# Designing a minibinder for 5-carboxymethyl-2-hydroxymuconate isomerase

The surface that the binder covers on this Thalassospira enzyme consists of two helical stretches and the start of a loop. It mixes nonpolar side chains with acidic and basic ones, and the 80-residue binder lays two of its own helices across it.

Target sequence: MPILTLTVSPALVEPLTLVADDVADHLLGIIREHLAPRAGTEQIMFVPALEVVRGCALLAKLEHRASESRSMEIRKACADAIAHFLAQKFATSVRVRLIALDPQNIGASDIGVEAGL

Starting binder sequence: SIRLRTNRRLRAIIRFVEELLRKAKALGGKNKQHVRNAVEHAQKLRKKAQEVREYVNADVARAIEELYDDVMSFAKRVLN

Computed backbone of the complex, before any changes:
Amino acid sequence: MPILTLTVSPALVEPLTLVADDVADHLLGIIREHLAPRAGTEQIMFVPALEVVRGCALLAKLEHRASESRSMEIRKACADAIAHFLAQKFATSVRVRLIALDPQNIGASDIGVEAGL
Amino acid sequence: SIRLRTNRRLRAIIRFVEELLRKAKALGGKNKQHVRNAVEHAQKLRKKAQEVREYVNADVARAIEELYDDVMSFAKRVLN
Repeated sequence: MPILTLTVSPALVEPLTLVADDVADHLLGIIREHLAPRAGTEQIMFVPALEVVRGCALLAKLEHRASESRSMEIRKACADAIAHFLAQKFATSVRVRLIALDPQNIGASDIGVEAGL
Repeated sequence: SIRLRTNRRLRAIIRFVEELLRKAKALGGKNKQHVRNAVEHAQKLRKKAQEVREYVNADVARAIEELYDDVMSFAKRVLN
């Protein structure tokens, strides 16, 4: 269930779309390395911001199920890896937040070709 | 129009690659990964312009080729 939303400043939207597959592959690798999710449960989306009035040009929010194996140290390392990759790739400012969600508080429904059939 | 949107999008990418090259040059190419990223973006920009070439304005096409040459020339000097 790791869901990564990367919010992109207007100036970076077209540059990002040009290299989107490479960026997505790299981010997926970081998620897999640190969070070890079930295969096929990861989601990565790029979302254009209307404007960045205050803050970083890139904002990555990674929501995931909390677990004992996903310690604060693991989440910090994952956030650092994402931040360093994006900052280096786009030579810009980056904010990253890993948000651990209590599984008991997640209501989920998936419909589609790869919805865990 | 398709032509207006195409050239607007290409100019946005041009500005980004120009800024990336400027930052890489300001560090004298010491950050090799930064230089490799500039090369990748420039190569993909050039490839994209070729894919949509029937809509690309002549000044934009020339700017892309000049930028590509600048990036590749700089990279050649600093990536040994």

On the target, one stretch supplies L12, E14, P15, L18, V19 and D22. The other supplies Q88, K89 and F90, followed by A91 in the loop.

All structures and binding changes here come from a computational model that assesses predicted interfaces; none is measured. Every substitution is in the binder, and each mutant is compared with the baseline, the best design up to that point.

## Along the binder's first helix

Mutant 1 carries L20M. The leucine, in helix 1, only grazes target A91. Where does this mutant land relative to the baseline?

Result: Far above it in predicted binding. The methionine rests against A91, probably because its longer, unbranched side chain reaches a surface that leucine cannot quite cover. L20M joins the baseline.

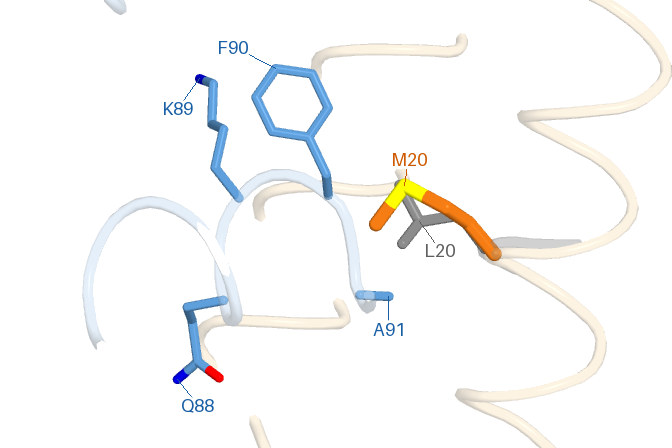
L20M beside target Q88, K89, F90 and A91, with the old side chain gray, the new one orange and target residues blue. Here and below, any dashes link polar atoms that lie close in one sampled model; the text follows the consensus of the predictions, so the two can differ.

Mutant 2 combines R9M with M20L, a return to leucine. Binder R9, in helix 1, lies against target E14 and forms a salt bridge with it, while M20 contacts target A91. Does the pair improve complementarity at the interface?

Result: No, predicted binding worsens. M9 still touches E14 but cannot pair with its charge. L20 only skims target F90 and A91, and binder H41 loses contact with F90. Undoing the earlier gain could account for the drop by itself, so the effect of R9M is unclear.

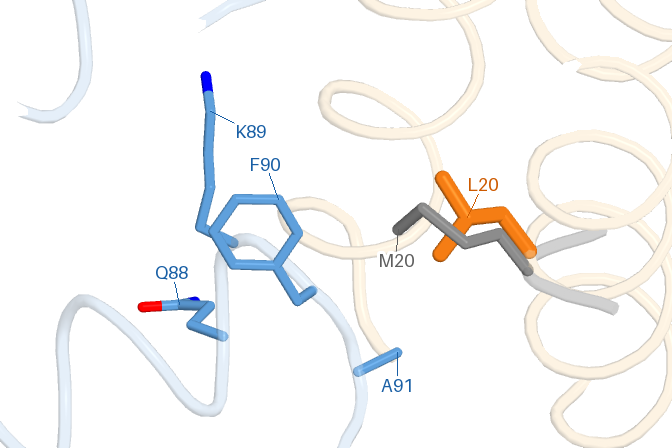
M20L near target Q88, K89, F90 and A91.

Mutant 3 carries F16M. This helix 1 phenylalanine sits among target L12, P15 and F90. Suppose methionine takes its place: what happens to binding?

Result: It is predicted to weaken sharply, and the model finds no reliable placement for the binder. A broad, rigid ring probably bridges these nonpolar residues in a way that a thin, flexible chain cannot.

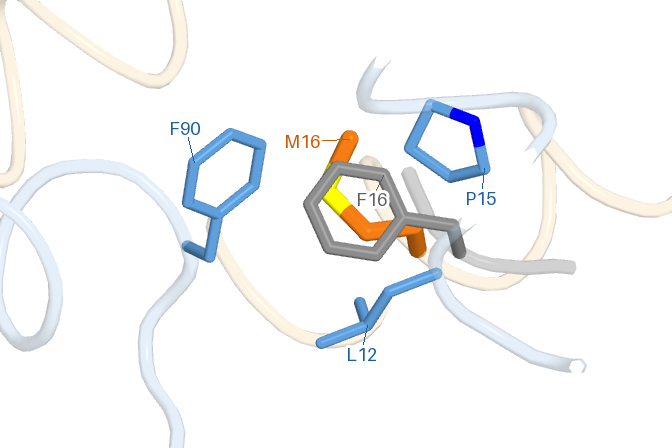
F16M with target L12, P15 and F90.

Mutant 4 combines F16L with Q33F. Binder F16 contacts target L12, P15 and F90, and Q33, in helix 2, lies against target Q88. If the binder carries both, does binding get stronger?

Result: No, it is predicted to be much weaker, again without a trustworthy bound arrangement. Losing the ring at position 16 is a plausible cause, given mutant 3, but Q33F may contribute.

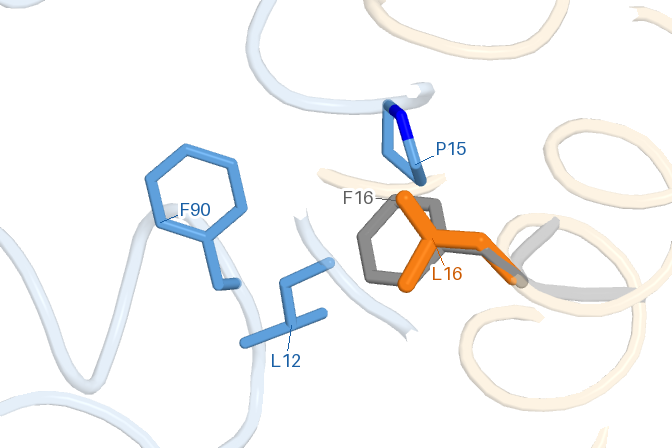
F16L with target L12, P15 and F90, the mutant laid onto the earlier design's pose.

Mutant 5 carries I13L. The isoleucine, in helix 1, touches target E14, P15 and L18. Does moving the branch in its side chain compromise binding?

Result: Yes, predicted binding falls. Leucine touches the same target residues, but binder A12 loses contact with E14. The two side chains are isomers, so the site seems to care about shape as well as nonpolar character. The baseline still carries only L20M.

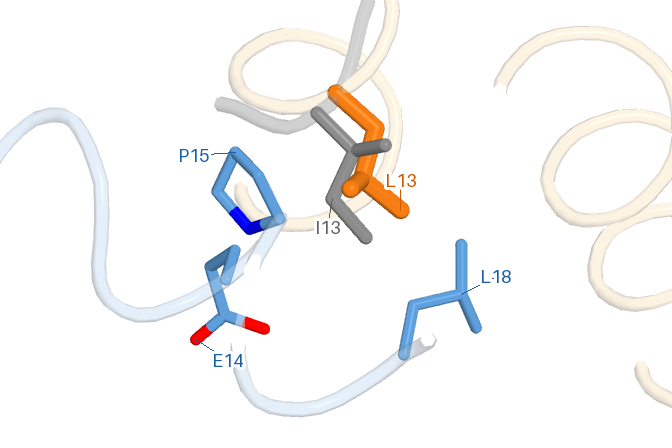
I13L against target E14, P15 and L18.

## Around the charged residues E14, D22 and K89 of the target

Mutant 6 carries E40R. This helix 2 glutamate forms a salt bridge with target K89 but also sits near the like charge of target D22. Is it true that reversing its charge leaves binding unaffected?

Result: No, binding is expected to drop. R40 pairs with D22 and gives up K89, while binder K44 loses its own bridge to D22 and touches target V19. The arginine may simply displace K44 as the partner of D22 while adding unwelcome positive charge near K89.

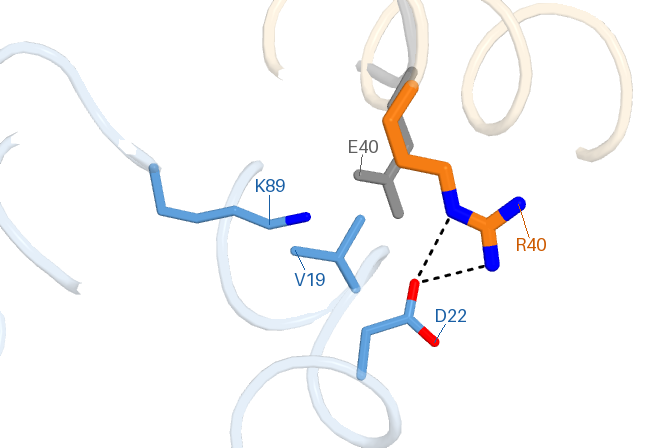
E40R among target V19, D22 and K89.

Mutant 7 combines R9I with Q33H. Binder R9 has its salt bridge to target E14, and Q33 rests against target Q88. Where does this mutant stand against the baseline?

Result: Far below it in the prediction. I9 and H33 touch the same partners, but the salt bridge is gone. Binder M20 also leaves target A91, and two hydrogen bonds disappear: binder N31 to Q88, and binder H41 to the backbone of target K89. H41 now just leans on K89. These scattered losses suggest a shifted fit, which cannot be assigned to either substitution alone.

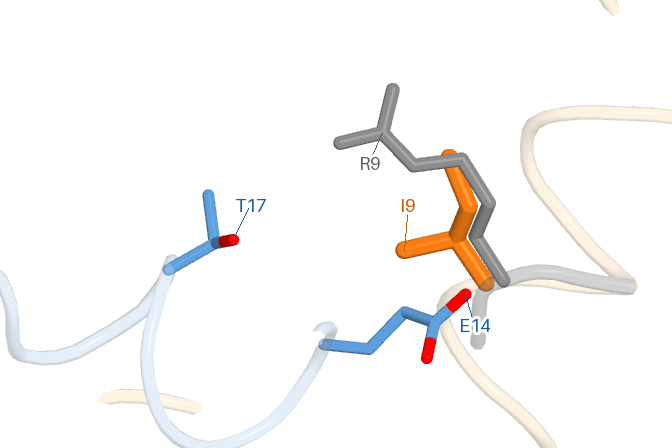
R9I near target E14 and T17.

Mutant 8 combines K44F with K48L. Both helix 2 lysines lie against target L18, and K44 also forms a salt bridge with target D22. Do nonpolar side chains here improve complementarity?

Result: No, computed binding is far worse. F44 contacts target L18 and V19, L48 stays on L18, and binder R9 gains a hydrogen bond to target T17, but the bridge to D22 is lost. Lysine may suit this edge because its carbon chain can cover a leucine while its tip stays in water. The two substitutions are not tested separately.

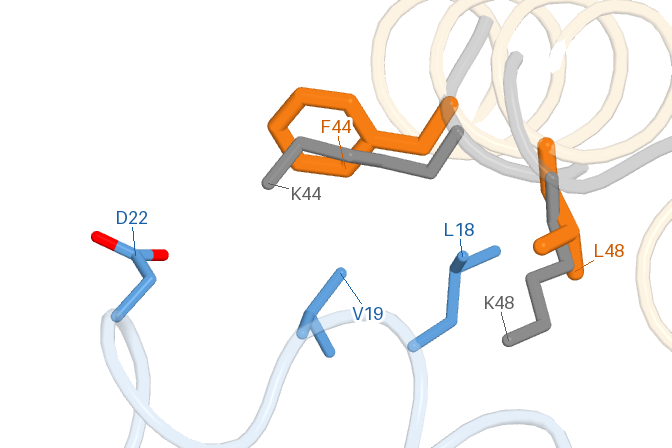
K44F and K48L beside target L18, V19 and D22.

Mutant 9 carries E40L, replacing the glutamate that pairs with target K89 and sits close to target D22. What happens to binding if this position has no charge?

Result: Probably little, as the prediction is about level. L40 only brushes target V19, D22 and K89, and binder K44 loses its bridge to D22. Relief from repulsion may offset the lost attractions, or these salt bridges may be worth little. The baseline keeps E40.

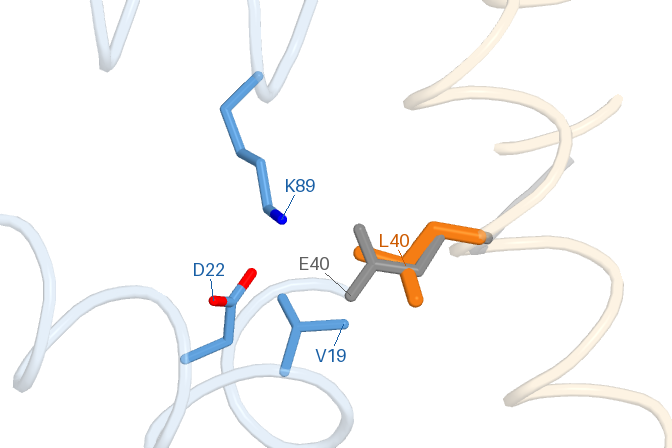
E40L near target V19, D22 and K89.

Mutant 10 combines F16L with E40Q. Binder F16 nestles among target L12, P15 and F90, and E40 lies between target D22 and K89. Does binding get stronger with these two?

Result: No, it is predicted to weaken greatly, and the binder cannot be placed with confidence. Position 40 tolerates an uncharged residue in mutant 9, whereas every mutant lacking F16 fares badly, so F16L is the likelier cause.

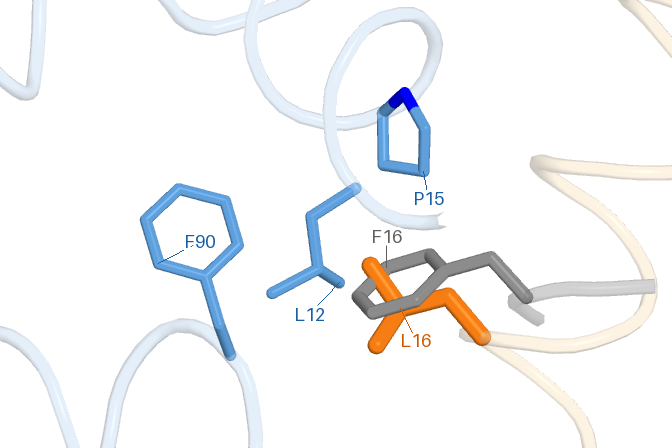
F16L among target L12, P15 and F90.

Mutant 11 combines H34M with E40D, both in helix 2. The histidine contacts target A91, and the glutamate pairs with target K89 near target D22. Does this combination compromise binding?

Result: It does not; predicted binding strengthens. M34 makes only faint contact with A91, and D40 keeps both the salt bridge and the nearby like charge. Binder K44 gains contact with target V19, while binder N31 loses its hydrogen bond to target Q88. These contacts do not clearly explain the gain, and neither substitution can take sole credit. Both join L20M in the baseline.

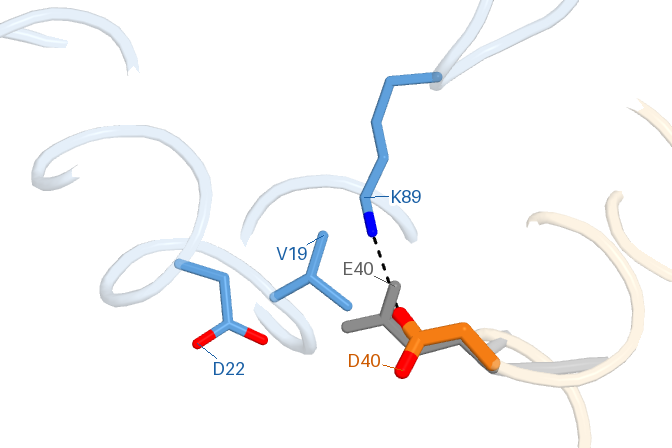
E40D with target V19, D22 and K89.

## The target's nonpolar patch and its polar border

Mutant 12 carries Q33Y. The glutamine lies against target Q88. Is it true that tyrosine here leaves binding unaffected?

Result: No, predicted binding declines. Y33 still touches Q88, so the contacts offer no explanation. A bulky ring may be a poor partner for this polar spot, which would also fit the mutants containing Q33F and Q33H.

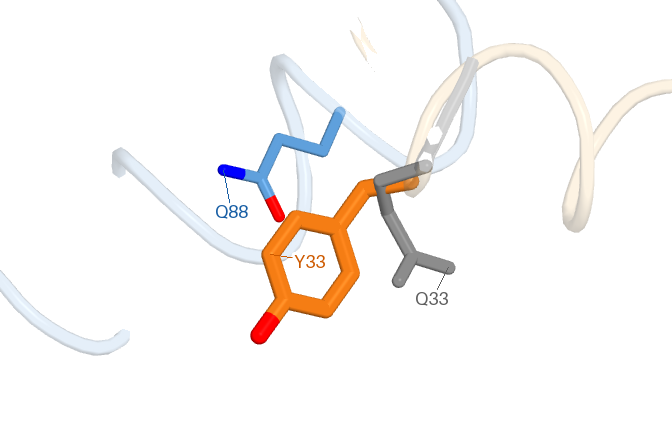
Q33Y next to target Q88.

Mutant 13 carries H41F. In the baseline, this helix 2 histidine contacts target V19 and F90 and hydrogen-bonds to the backbone of target K89. Where does the phenylalanine mutant land?

Result: Above the baseline in modelled binding. F41 gives up the hydrogen bond but keeps V19 and F90 and also reaches target P15. Covering more of this nonpolar patch apparently outweighs the lost polar bond. H41F is carried forward.

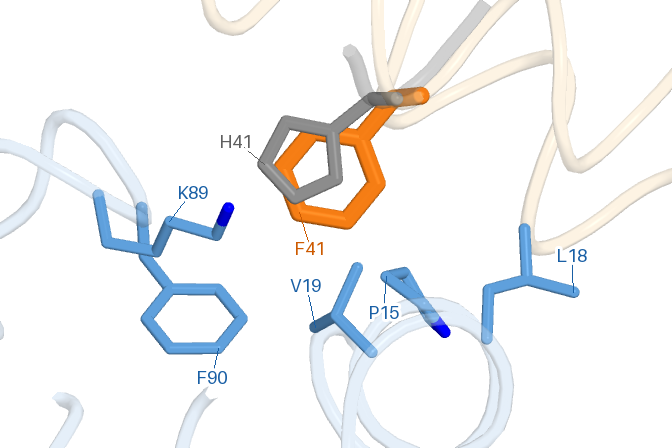
H41F with target P15, L18, V19, K89 and F90.

Mutant 14 carries I13Y. The isoleucine fits against target E14, P15 and L18. Does a larger, aromatic residue improve complementarity?

Result: No, predicted binding worsens greatly. Y13 keeps P15 and L18 but loses E14. Binder A12 also comes off E14, and binder K44 loses its bridge to target D22. The ring may push the binder out of position; together with I13L, this suggests a snug site that suits isoleucine's shape.

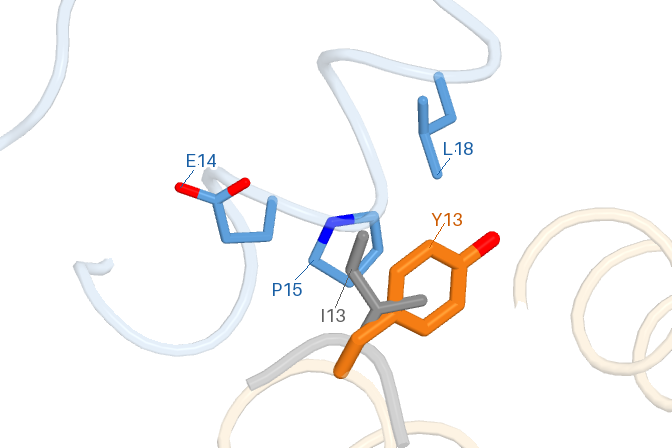
I13Y beside target E14, P15 and L18.

Mutant 15 carries K44Q. The lysine now touches target L18 and V19 and pairs with target D22. Suppose glutamine replaces it: what happens to binding?

Result: The model expects little change. Q44 retains only the L18 contact, so the bridge to D22 appears dispensable, perhaps because water competes for exposed charges. Losing that bridge is therefore unlikely to be the whole explanation for mutants 6, 8 or 14. The baseline keeps K44.

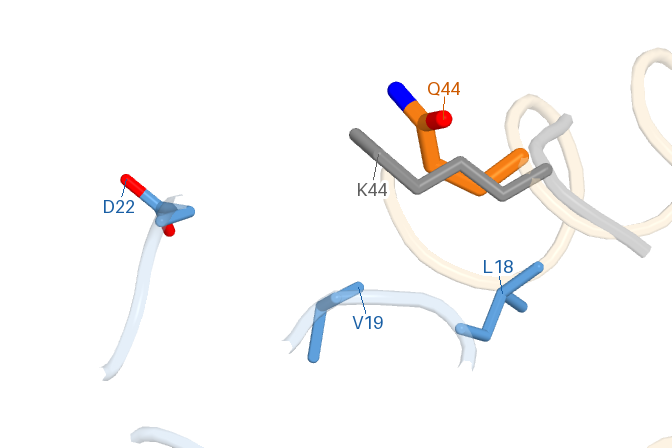
K44Q near target L18, V19 and D22.

Mutant 16 carries N37D. This helix 2 asparagine hydrogen-bonds to the backbone of target Q88 and rests against target K89. With aspartate here, does binding get stronger?

Result: No, it is predicted to stay about the same. D37 remains against K89 and forms a salt bridge with it, but lacks the amide that can donate a hydrogen bond to the backbone. One interaction seems to replace the other evenly, and N37 stays.

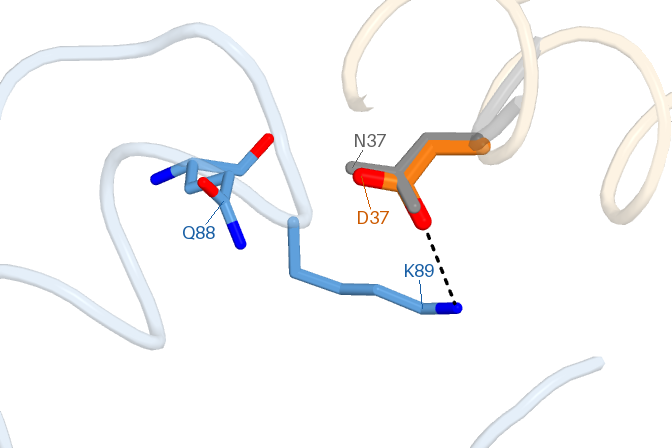
N37D with target Q88 and K89.

Mutant 17 carries F41E. The phenylalanine covers target P15, V19 and F90. Does glutamate at this position compromise binding?

Result: Yes, severely in the prediction, and no dependable bound structure emerges. Removing the ring and setting a charge against nonpolar residues probably costs both packing and favorable contact with water.

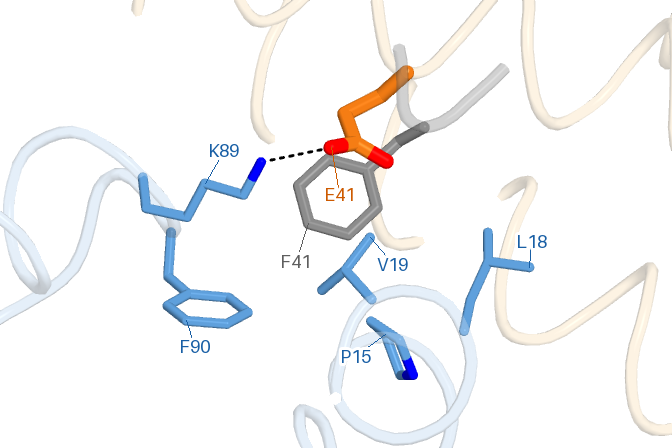
F41E with target P15, L18, V19, K89 and F90.

## What this target wants from a binder

The best design is mutant 13, which carries L20M, H34M, E40D and H41F. It is predicted to bind far better than the starting design, and its interface is modelled with confidence.

Final binder sequence: SIRLRTNRRLRAIIRFVEEMLRKAKALGGKNKQMVRNAVDFAQKLRKKAQEVREYVNADVARAIEELYDDVMSFAKRVLN

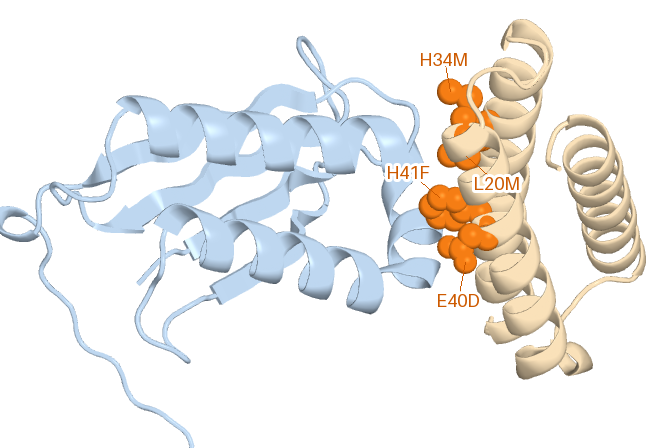
The whole final complex, with the target pale blue, the binder pale orange and side chains that differ from the start shown as orange spheres.

The predictions favor a closely fitted nonpolar center. Phenylalanines at binder positions 16 and 41 share target P15 and F90, extending to target L12 and V19 respectively. Isoleucine at 13 fits against target E14, P15 and L18, and methionine at 20 reaches target F90 and A91.

Around that center, the predictions allow more freedom. Position 37 accepts asparagine or aspartate, 44 accepts lysine or glutamine, and 40 accepts an acid or leucine. D40 and M34 are favored as a pair, although M34 makes no clear contact in the final model. R9 pairs with target E14, but its individual worth is untested. New salt bridges at 37 and 40 bring no predicted gain.

The predictions argue against replacing F16, putting leucine or tyrosine at 13, returning to leucine at 20, and placing an acid at 41. At the border, they disfavor arginine at 40, tyrosine in place of glutamine at 33, and the nonpolar pair F44 and L48.